# Nanobody variants against a Corynebacterium sensory transduction regulator

A glutamate on a helix of the target, a bacterial sensory transduction regulator from Corynebacterium, marked the binding site: it formed salt bridges with arginines from the nanobody's CDR3, right beside a nonpolar patch covered by CDR2. All structures and binding effects here, however believable, were computed and not measured.

Target sequence: MGGVTVSDNNVSTVTIDRIVDAAAQAGIGVEADSTGRVAQGLHEDLQIMIVLLDSVFIARADSATDTPADTPEATLYLAANEVNSTLVGARAIVGNRSENLIVRTESEVHCAAGMNDPQLRATVTDAVDKVVSAHNAMVVLSEQIEAAQAEVEQAETERSSGDSELEQ

Starting nanobody: QWQLVESGGGLVQAGGSLRLSCTASGFTVSKVVMGWYRQTAGNEREWVAFIIGGDGKFYADSVKGRFTISRDNAKNTVYLQMNSLKPEDTAVYYCAARKKGGRSSSWGQGTPVTVSS

Computed backbone of the complex, before any changes:
């Protein structure tokens, strides 16, 4: 190995500071908080949070919606079900504990055995990319479900109007 | 400037297959949401499939099990493999690329597909 290297190929405990460094090397700007267990930053126009637990770390993004939490429409729940049945290594959660529904996307990485620096860079990058991808999927799926419902409602209205005119 | 060029449409008998291609320039297909839409005369465009970064592939119910979206990053190209075609699949097919965080898409010019009985 010639020249200067900053990589450590030894497997060691995953810490929040190592996660922050690995993210920075991948162009993902997050900053650790005072607890030493959470890092946050803006990436791809999403507020990314990385939470370090004892045996895993979780990349996460929460996105507010304009949909009231008491909505009778299943749109976001159907979109989340499709994401969860389709994507590998990511999940979408629809939270209804606020005034409006919140879309949470997450990717979880098992890290209890430790990682070397190349492994940590790859898995942090992958986890954040999966969170962003799941968010984008939720946006597109919810729009398509809404568009499909609007198409059905328009067709039913045109049939009803035509029937009324024929009866006149 | 973002450009998309579709190809591969044509006339095919019911039960047949076609593969559509969408070659992109001005951006990297793996970094955006890429999709296929279709439109019959007098109707709005209908979503068919999309592929996101990583390997997430999503399909409209009407095409699940028959159509497959895929991506070749080396050619900056997205494909739609259409199998078991039905006359109701007759449409002009459009490739679309969606910028991050927006609702606006860049569209190709479309490639017509006709499925005869």
């Amino acid at each position: 190995m010639g020249g200067v290297t900053v990589s450590d190929n030894n497997v060691s405990t995953v810490t929040i500071d190592r996660i922050v460094d690995a993210a920075a090397q991948a162009g993902i700007g997050v900053e650790a908080d005072s607890t030493g267990r959470v890092a946050q930053g803006l990436h791809e126009d999403l507020q990314i949070m990385i939470v370090l637990l004892d045996s895993v770390f979780i990349a996460r993004a929460d996105s507010a919606t304009d949909t009231p939490a008491d909505t009778p429409e299943a749109t976001l729940y159907l979109a989340a079900n499709e994401v969860n049945s389709t994507l590998v290594g990511a999940r979408a959660i629809v939270g209804n504990r606020s005034e409006n529904l919140i879309v949470r996307t997450e990717s979880e990485v098992h890290c209890a055995a430790g990682m070397n620096d190349p492994q940590l860079r790859a898995t942090v990058t992958d986890a954040v990319d999966k969170v962003v991808s799941a968010h984008n999927a939720m946006v597109v799926l919810s729009e398509q479900i809404e568009a499909a419902q609007a198409e059905v409602e328009q067709a039913e209205t045109e049939r009803s109007s035509g029937d009324s005119e024929l009866e006149q | 400037q973002w450009q998309l060029v579709e190809s591969g449409g044509g006339l095919v008998q019911a039960g047949g297959s076609l593969r559509l291609s969408c070659t992109a320039s001005g951006f990297t297909v793996s970094k955006v949401v890429m999709g296929w839409y279709r439109q019959t005369a007098g109707n709005e465009r209908e979503w068919v499939a999309f592929i996101i970064g990583g390997d997430g592939k999503f399909y409209a119910d009407s095409v699940k099990g028959r159509f497959t979206i895929s991506r070749d990053n080396a050619k900056n190209t997205v494909y739609l493999q259409m199998n078991s075609l039905k006359p109701e699949d007759t449409a002009v097919y459009y490739c679309a690329a969606r910028k991050k965080g927006g609702r606006s898409s860049s569209w190709g010019q479309g490639t017509p597909v006709t499925v005869s009985s």

Numbering runs sequentially along each chain, without an antibody scheme. The glutamate was target E143, paired with binder R98 and R103. Binder V33, F50, I52 and F58 covered the surface around target L87, A137, V140 and L141. From the framework, Y37 and W47 met target Q144, and K64 paired with target E82. Each mutant was made from and compared with the incumbent, the best design up to that point.

## F50L

The binder was changed by F50L, and a large impairment of binding was predicted. In CDR2, F50 had rested against target A137, V140 and L141, whereas the leucine mutant could not be placed with confidence. Leucine is also hydrophobic, so the patch probably needed the ring's size and flat face.

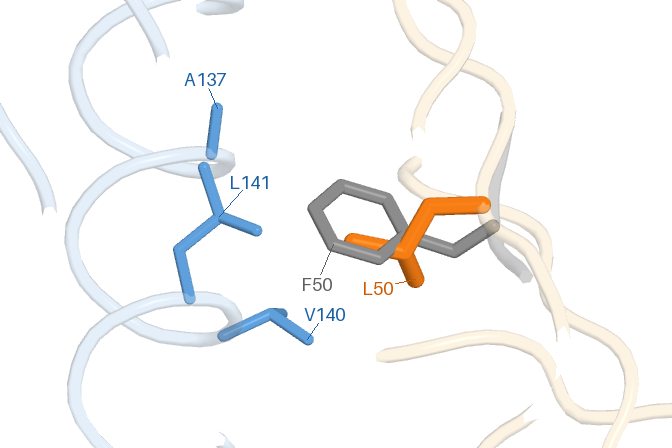
F50L is shown with target A137, V140 and L141, the old side chain in gray, the new one in orange and target residues in blue. Each close-up shows one of several predicted models, with close polar atoms joined by dashes; the description keeps to bonds found in a majority of the models.

## R98K

Once R98K was introduced, the nanobody became a weaker predicted binder. This CDR3 arginine had lain against target V140 while pairing with E143. Lysine preserved the charge but gave no reliable pose, suggesting that arginine's reach or its broad guanidinium group mattered too.

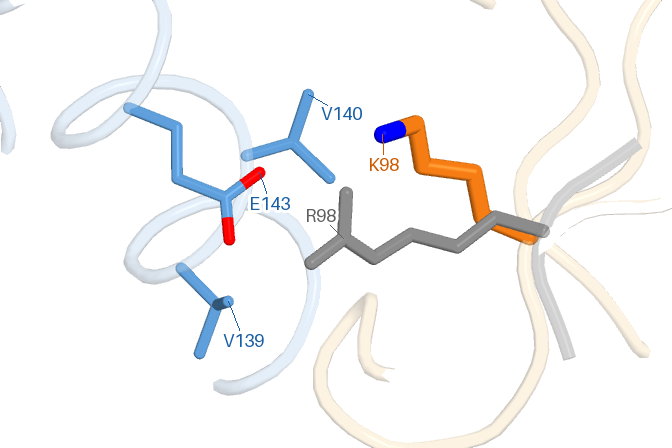
R98K is shown beside target V139, V140 and E143.

## F58N

The computed effect of F58N on binding was strongly unfavorable. F58, in CDR2, had nestled among target E82, V83, T86, L87, A137 and L141, linking separate stretches of the chain. No trustworthy complex emerged with asparagine, which was presumably a poor filler for this largely nonpolar space.

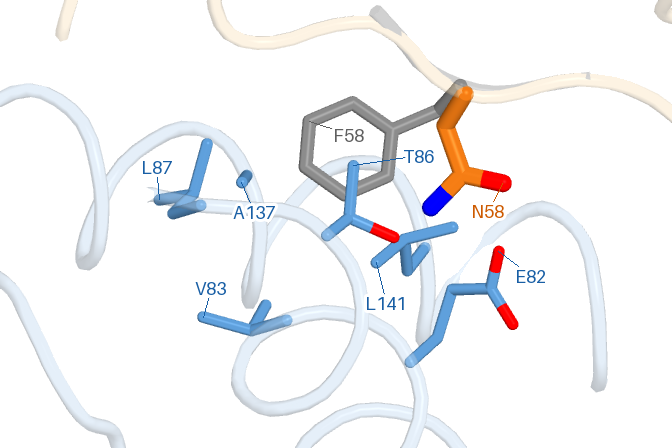
F58N, laid onto the earlier design's pose, is shown among target E82, V83, T86, L87, A137 and L141.

## R98L

Given R98L, binding was expected to be greatly diminished. Leucine could in principle mimic the arginine's nonpolar contact with target V140, but not its salt bridge to E143. The mutant's placement was uncertain, leaving that loss as a likely explanation only.

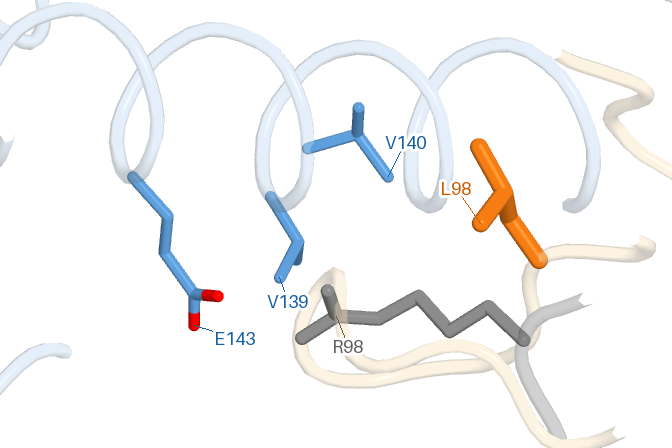
R98L is shown with target V139, V140 and E143.

## R98H

With R98H, the modelled binder gripped the target worse. No dependable pose replaced the arginine's contacts with target V140 and E143. Histidine is shorter and mostly uncharged at neutral pH, which probably made it a poorer partner for the glutamate.

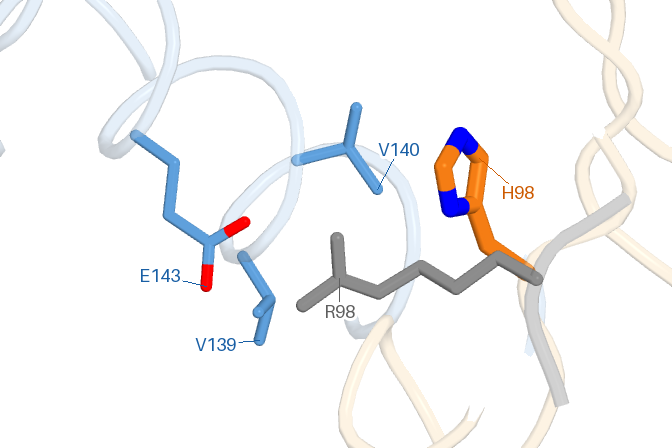
R98H is shown near target V139, V140 and E143.

## K57E

The substitution K57E was made, and essentially no net effect on predicted binding followed. Lysine and glutamate alike only grazed target T86 from this CDR2 position, which may explain why reversing the charge mattered so little. The starting design remained the incumbent.

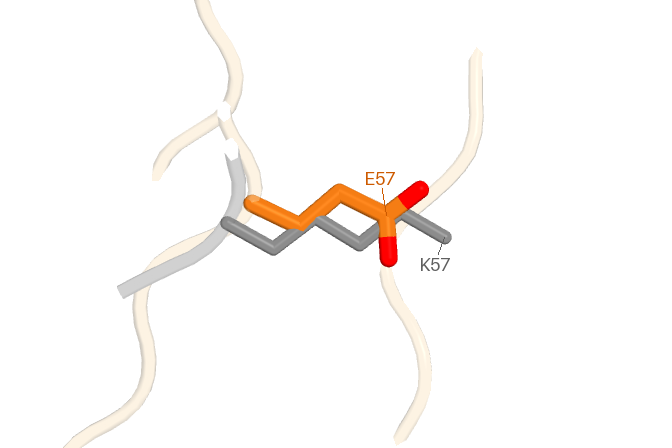
K57E is shown with no target residue close enough to be drawn.

## I52Q

Once I52Q was in place, the nanobody was predicted to bind far more weakly. In CDR2, I52 had leaned on target L87 and S133, but the mutant had no well-defined position on the target. A flexible side chain with a polar tip seemed a poor replacement for compact hydrophobic packing.

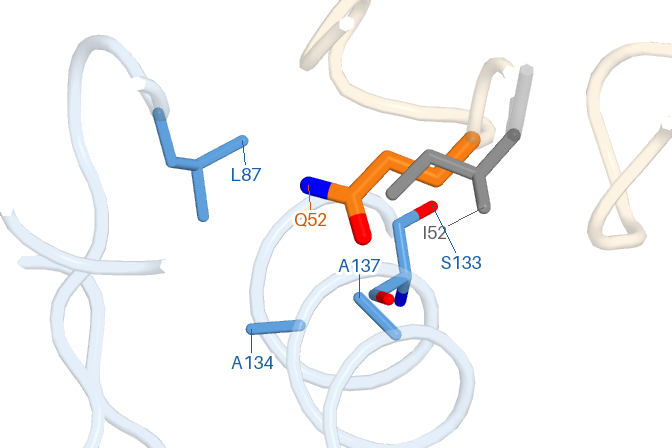
I52Q is shown with target L87, S133, A134 and A137.

## S105Y

For S105Y, the predicted effect on binding was strongly favorable. The CDR3 serine had made no lasting contact, while tyrosine brushed target V140, E143 and Q144. The larger side chain may have sheltered the interface edge or steadied CDR3, though such light contacts did not fully explain so large a gain. This mutant became the incumbent, and Y105 was carried forward.

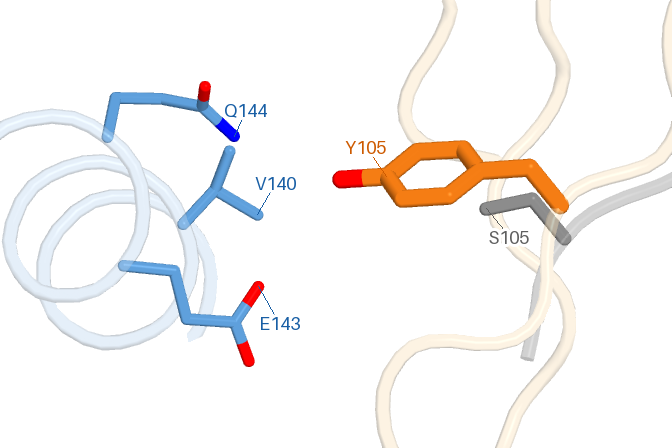
S105Y is shown beside target V140, E143 and Q144.

## R98D

Given R98D, much diminished binding was expected. Binder R98 still formed its salt bridge with target E143 in the new incumbent, and the aspartate mutant could not be positioned reliably. A short acidic side chain would remove that attraction and might repel the glutamate.

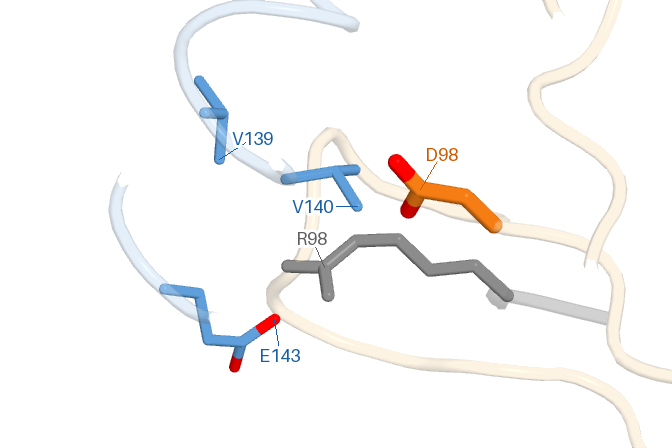
R98D is shown with target V139, V140 and E143.

## R103Y

With R103Y, the binder's predicted grip loosened. In CDR3, R103 had both lain against target E143 and paired with its charge, whereas tyrosine found no stable contact. CDR2 contacts changed too: binder I52 traded target L87 for N136, and the backbone of binder G53 lost a hydrogen bond to target S133. The missing salt bridge was the simplest explanation, although those changes may have contributed.

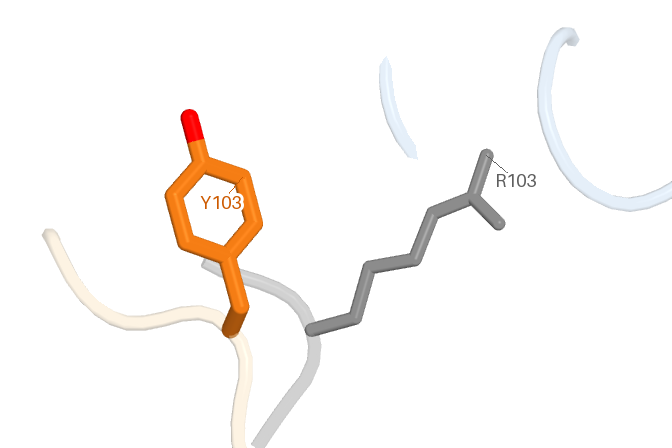
R103Y is shown with the old binder laid onto the new pose and no target residue near enough to be drawn.

## F50V

The binder was altered by F50V, and severe impairment followed in the prediction. Valine kept the ring's contact with target V140 but no longer reached A137 or L141, probably leaving the patch underfilled. Elsewhere, binder I52 switched from target L87 to N136, binder G53 lost its hydrogen bond to target S133, and binder R103 stopped packing against target E143.

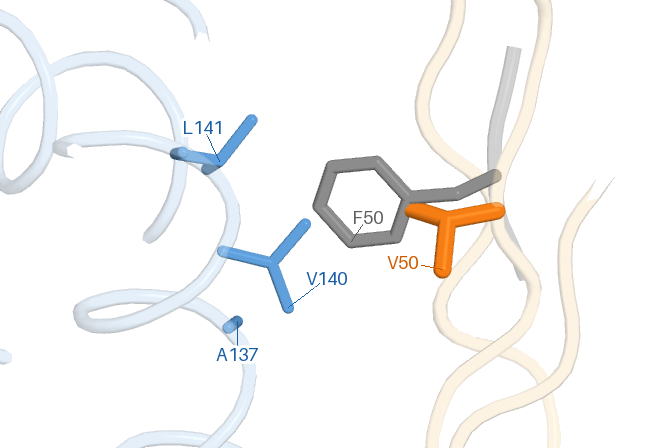
F50V is shown against target A137, V140 and L141.

## F58S

Once F58S was introduced, the nanobody became a much weaker binder in the model. The phenylalanine's broad contact, from target V83 and L87 across to A137 and L141, gave way to an unresolved pose. Small, polar serine could presumably replace little of that buried surface.

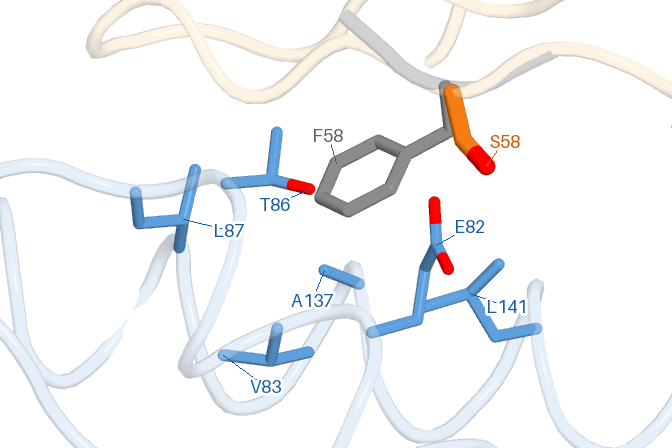
F58S, laid onto the earlier design's pose, is shown with target E82, V83, T86, L87, A137 and L141.

## I52H

The effect of I52H on binding was computed to be highly unfavorable. In the incumbent, I52 sat against target L87, S133 and A137, but histidine yielded no convincing arrangement. As with glutamine, greater polarity and a different shape were plausible causes.

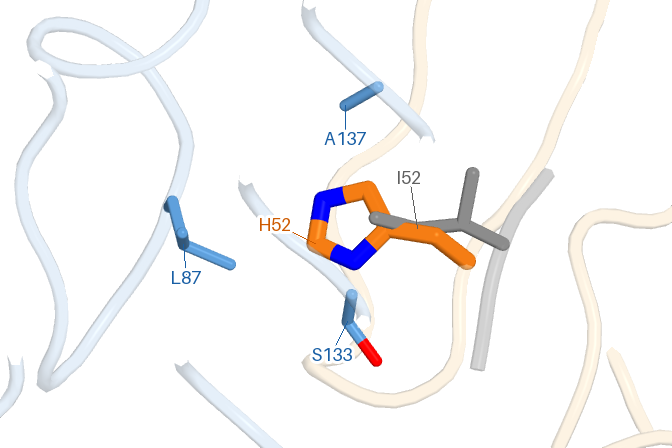
I52H is shown near target L87, S133 and A137.

## F58I

Given F58I, binding was expected to fall sharply. Isoleucine kept the position hydrophobic, yet the mutant could not be confidently seated on the target. Taken with asparagine and serine, this suggested that the space between target V83, L87 and L141 called for the length and flatness of an aromatic ring.

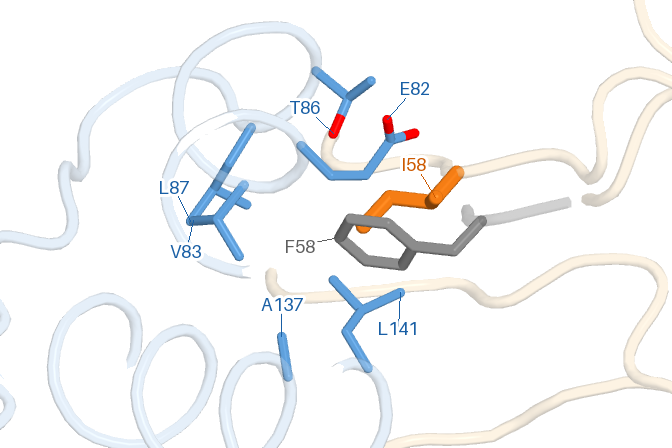
F58I is shown among target E82, V83, T86, L87, A137 and L141.

## R98K on the S105Y background

With R98K, now alongside Y105, the binder was predicted to grip far worse. This time a pose was obtained: lysine kept the salt bridge to target E143 and added packing against V139 and V140, while binder K100 came to rest against target E44. These contacts did not explain the loss. A preserved salt bridge was no guarantee that lysine could stand in for arginine.

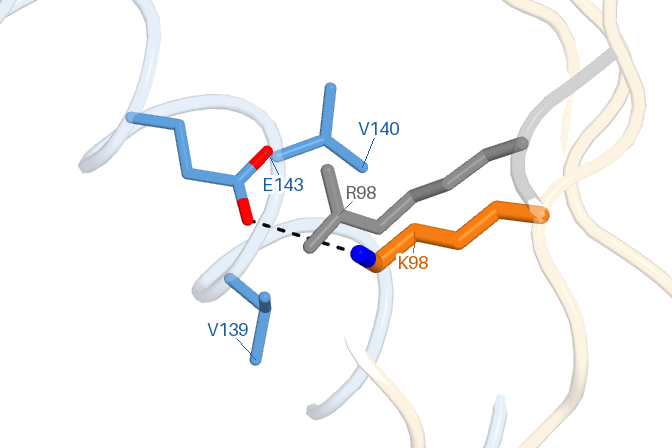
R98K is shown with target V139, V140 and E143.

## G54E

The binder was changed by G54E, and the predicted result was enhanced binding. The CDR2 glycine had only skimmed target S133, and the glutamate lay near target D126, a like charge that would ordinarily be unwelcome. Meanwhile, target N136 gained packing from binder I52 and K100 and a hydrogen bond from the backbone of binder G101.

In exchange, binder I52 left target L87, binder G53 lost its hydrogen bond to target S133, and binder K100 lost a salt bridge to target E44. The benefit may therefore have come from the loops settling around N136 more than from the glutamate's own contacts. G54E+S105Y became the incumbent.

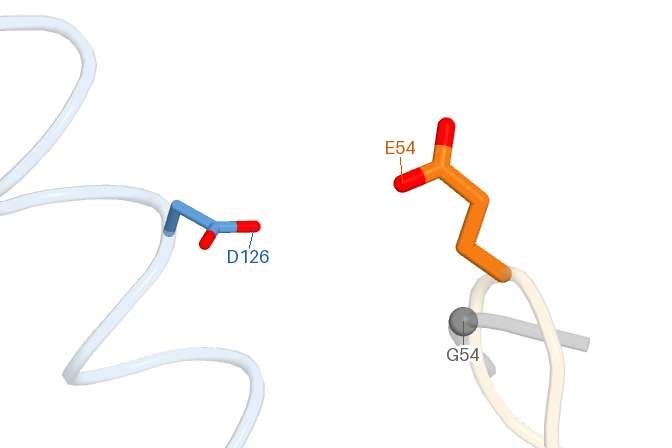
G54E is shown beside target D126.

## V33I

Once V33I was added, the nanobody became a tighter predicted binder. Valine in CDR1 had scarcely reached target N136 and V140, whereas isoleucine packed against both. Its extra carbon probably closed a small gap while preserving the branched, nonpolar character. V33I+G54E+S105Y became the incumbent.

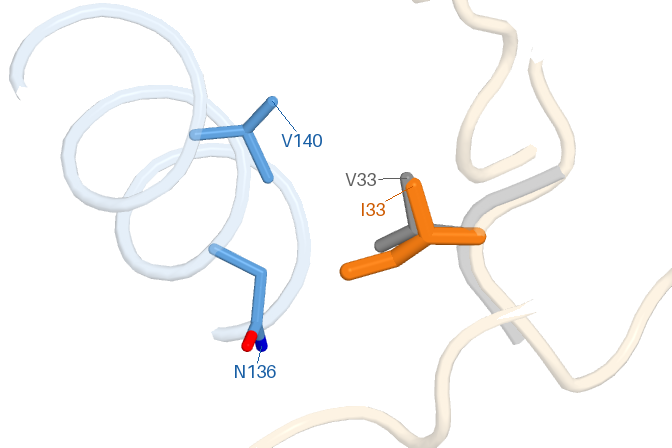
V33I is shown with target N136 and V140.

## F50P

For F50P, the computed effect on binding was very unfavorable. Like valine, proline retained target V140 but lost A137 and L141. Binder I52 picked up target A137 and V140, but binder F58 lost target V83, binder G101 lost its hydrogen bond to target N136, and binder E54 was no longer near target D126. The missing aromatic ring again seemed the main cause, perhaps compounded by proline's constraint on the backbone.

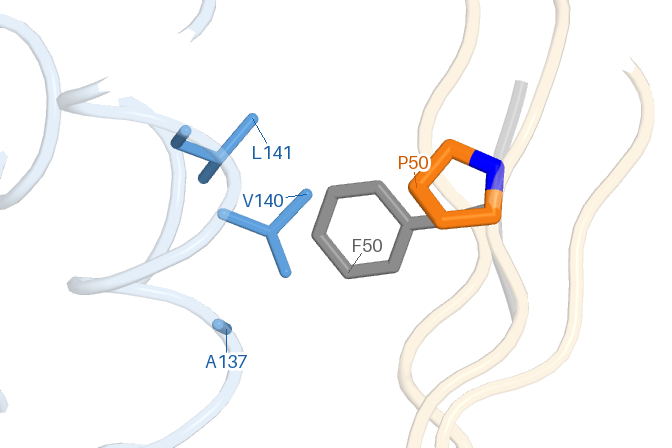
F50P is shown against target A137, V140 and L141.

## V33I+G54E+S105Y

The best design overall carried V33I+G54E+S105Y. Its predicted binding was far better than that of the start, and its interface was modelled with confidence.

Final nanobody: QWQLVESGGGLVQAGGSLRLSCTASGFTVSKVIMGWYRQTAGNEREWVAFIIGEDGKFYADSVKGRFTISRDNAKNTVYLQMNSLKPEDTAVYYCAARKKGGRSYSWGQGTPVTVSS

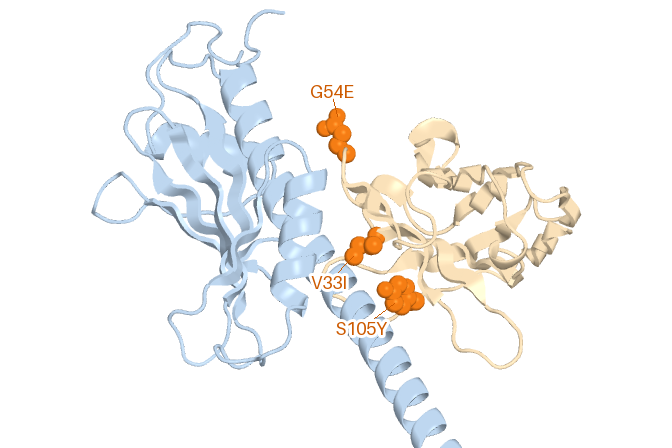
The whole final complex is shown with the target in pale blue, the binder in pale orange and the side chains that differ from the start as orange spheres.

## What the predictions favored

The predictions favored a hydrophobic CDR2 core: phenylalanine at binder position 50 over target A137, V140 and L141, phenylalanine at 58 between that helix and target V83, T86 and L87, and isoleucine at 52 beside target S133. In CDR3, they preferred arginine at 98, facing target E143, to every replacement tried. Arginine also outperformed tyrosine at 103, although R103 was not among the final design's main contacts.

Around this core, they favored somewhat larger side chains where contact had been light or absent: isoleucine at 33, tyrosine at 105 and, for less clear reasons, glutamate at 54. Binder position 57 tolerated a charge reversal, while the framework contacts of Y37, W47 and K64 persisted but were never varied. By these predictions, the changes to avoid were smaller, nonaromatic residues at 50 or 58, even hydrophobic ones, polar residues at 52, and giving up arginine at 98, even for lysine.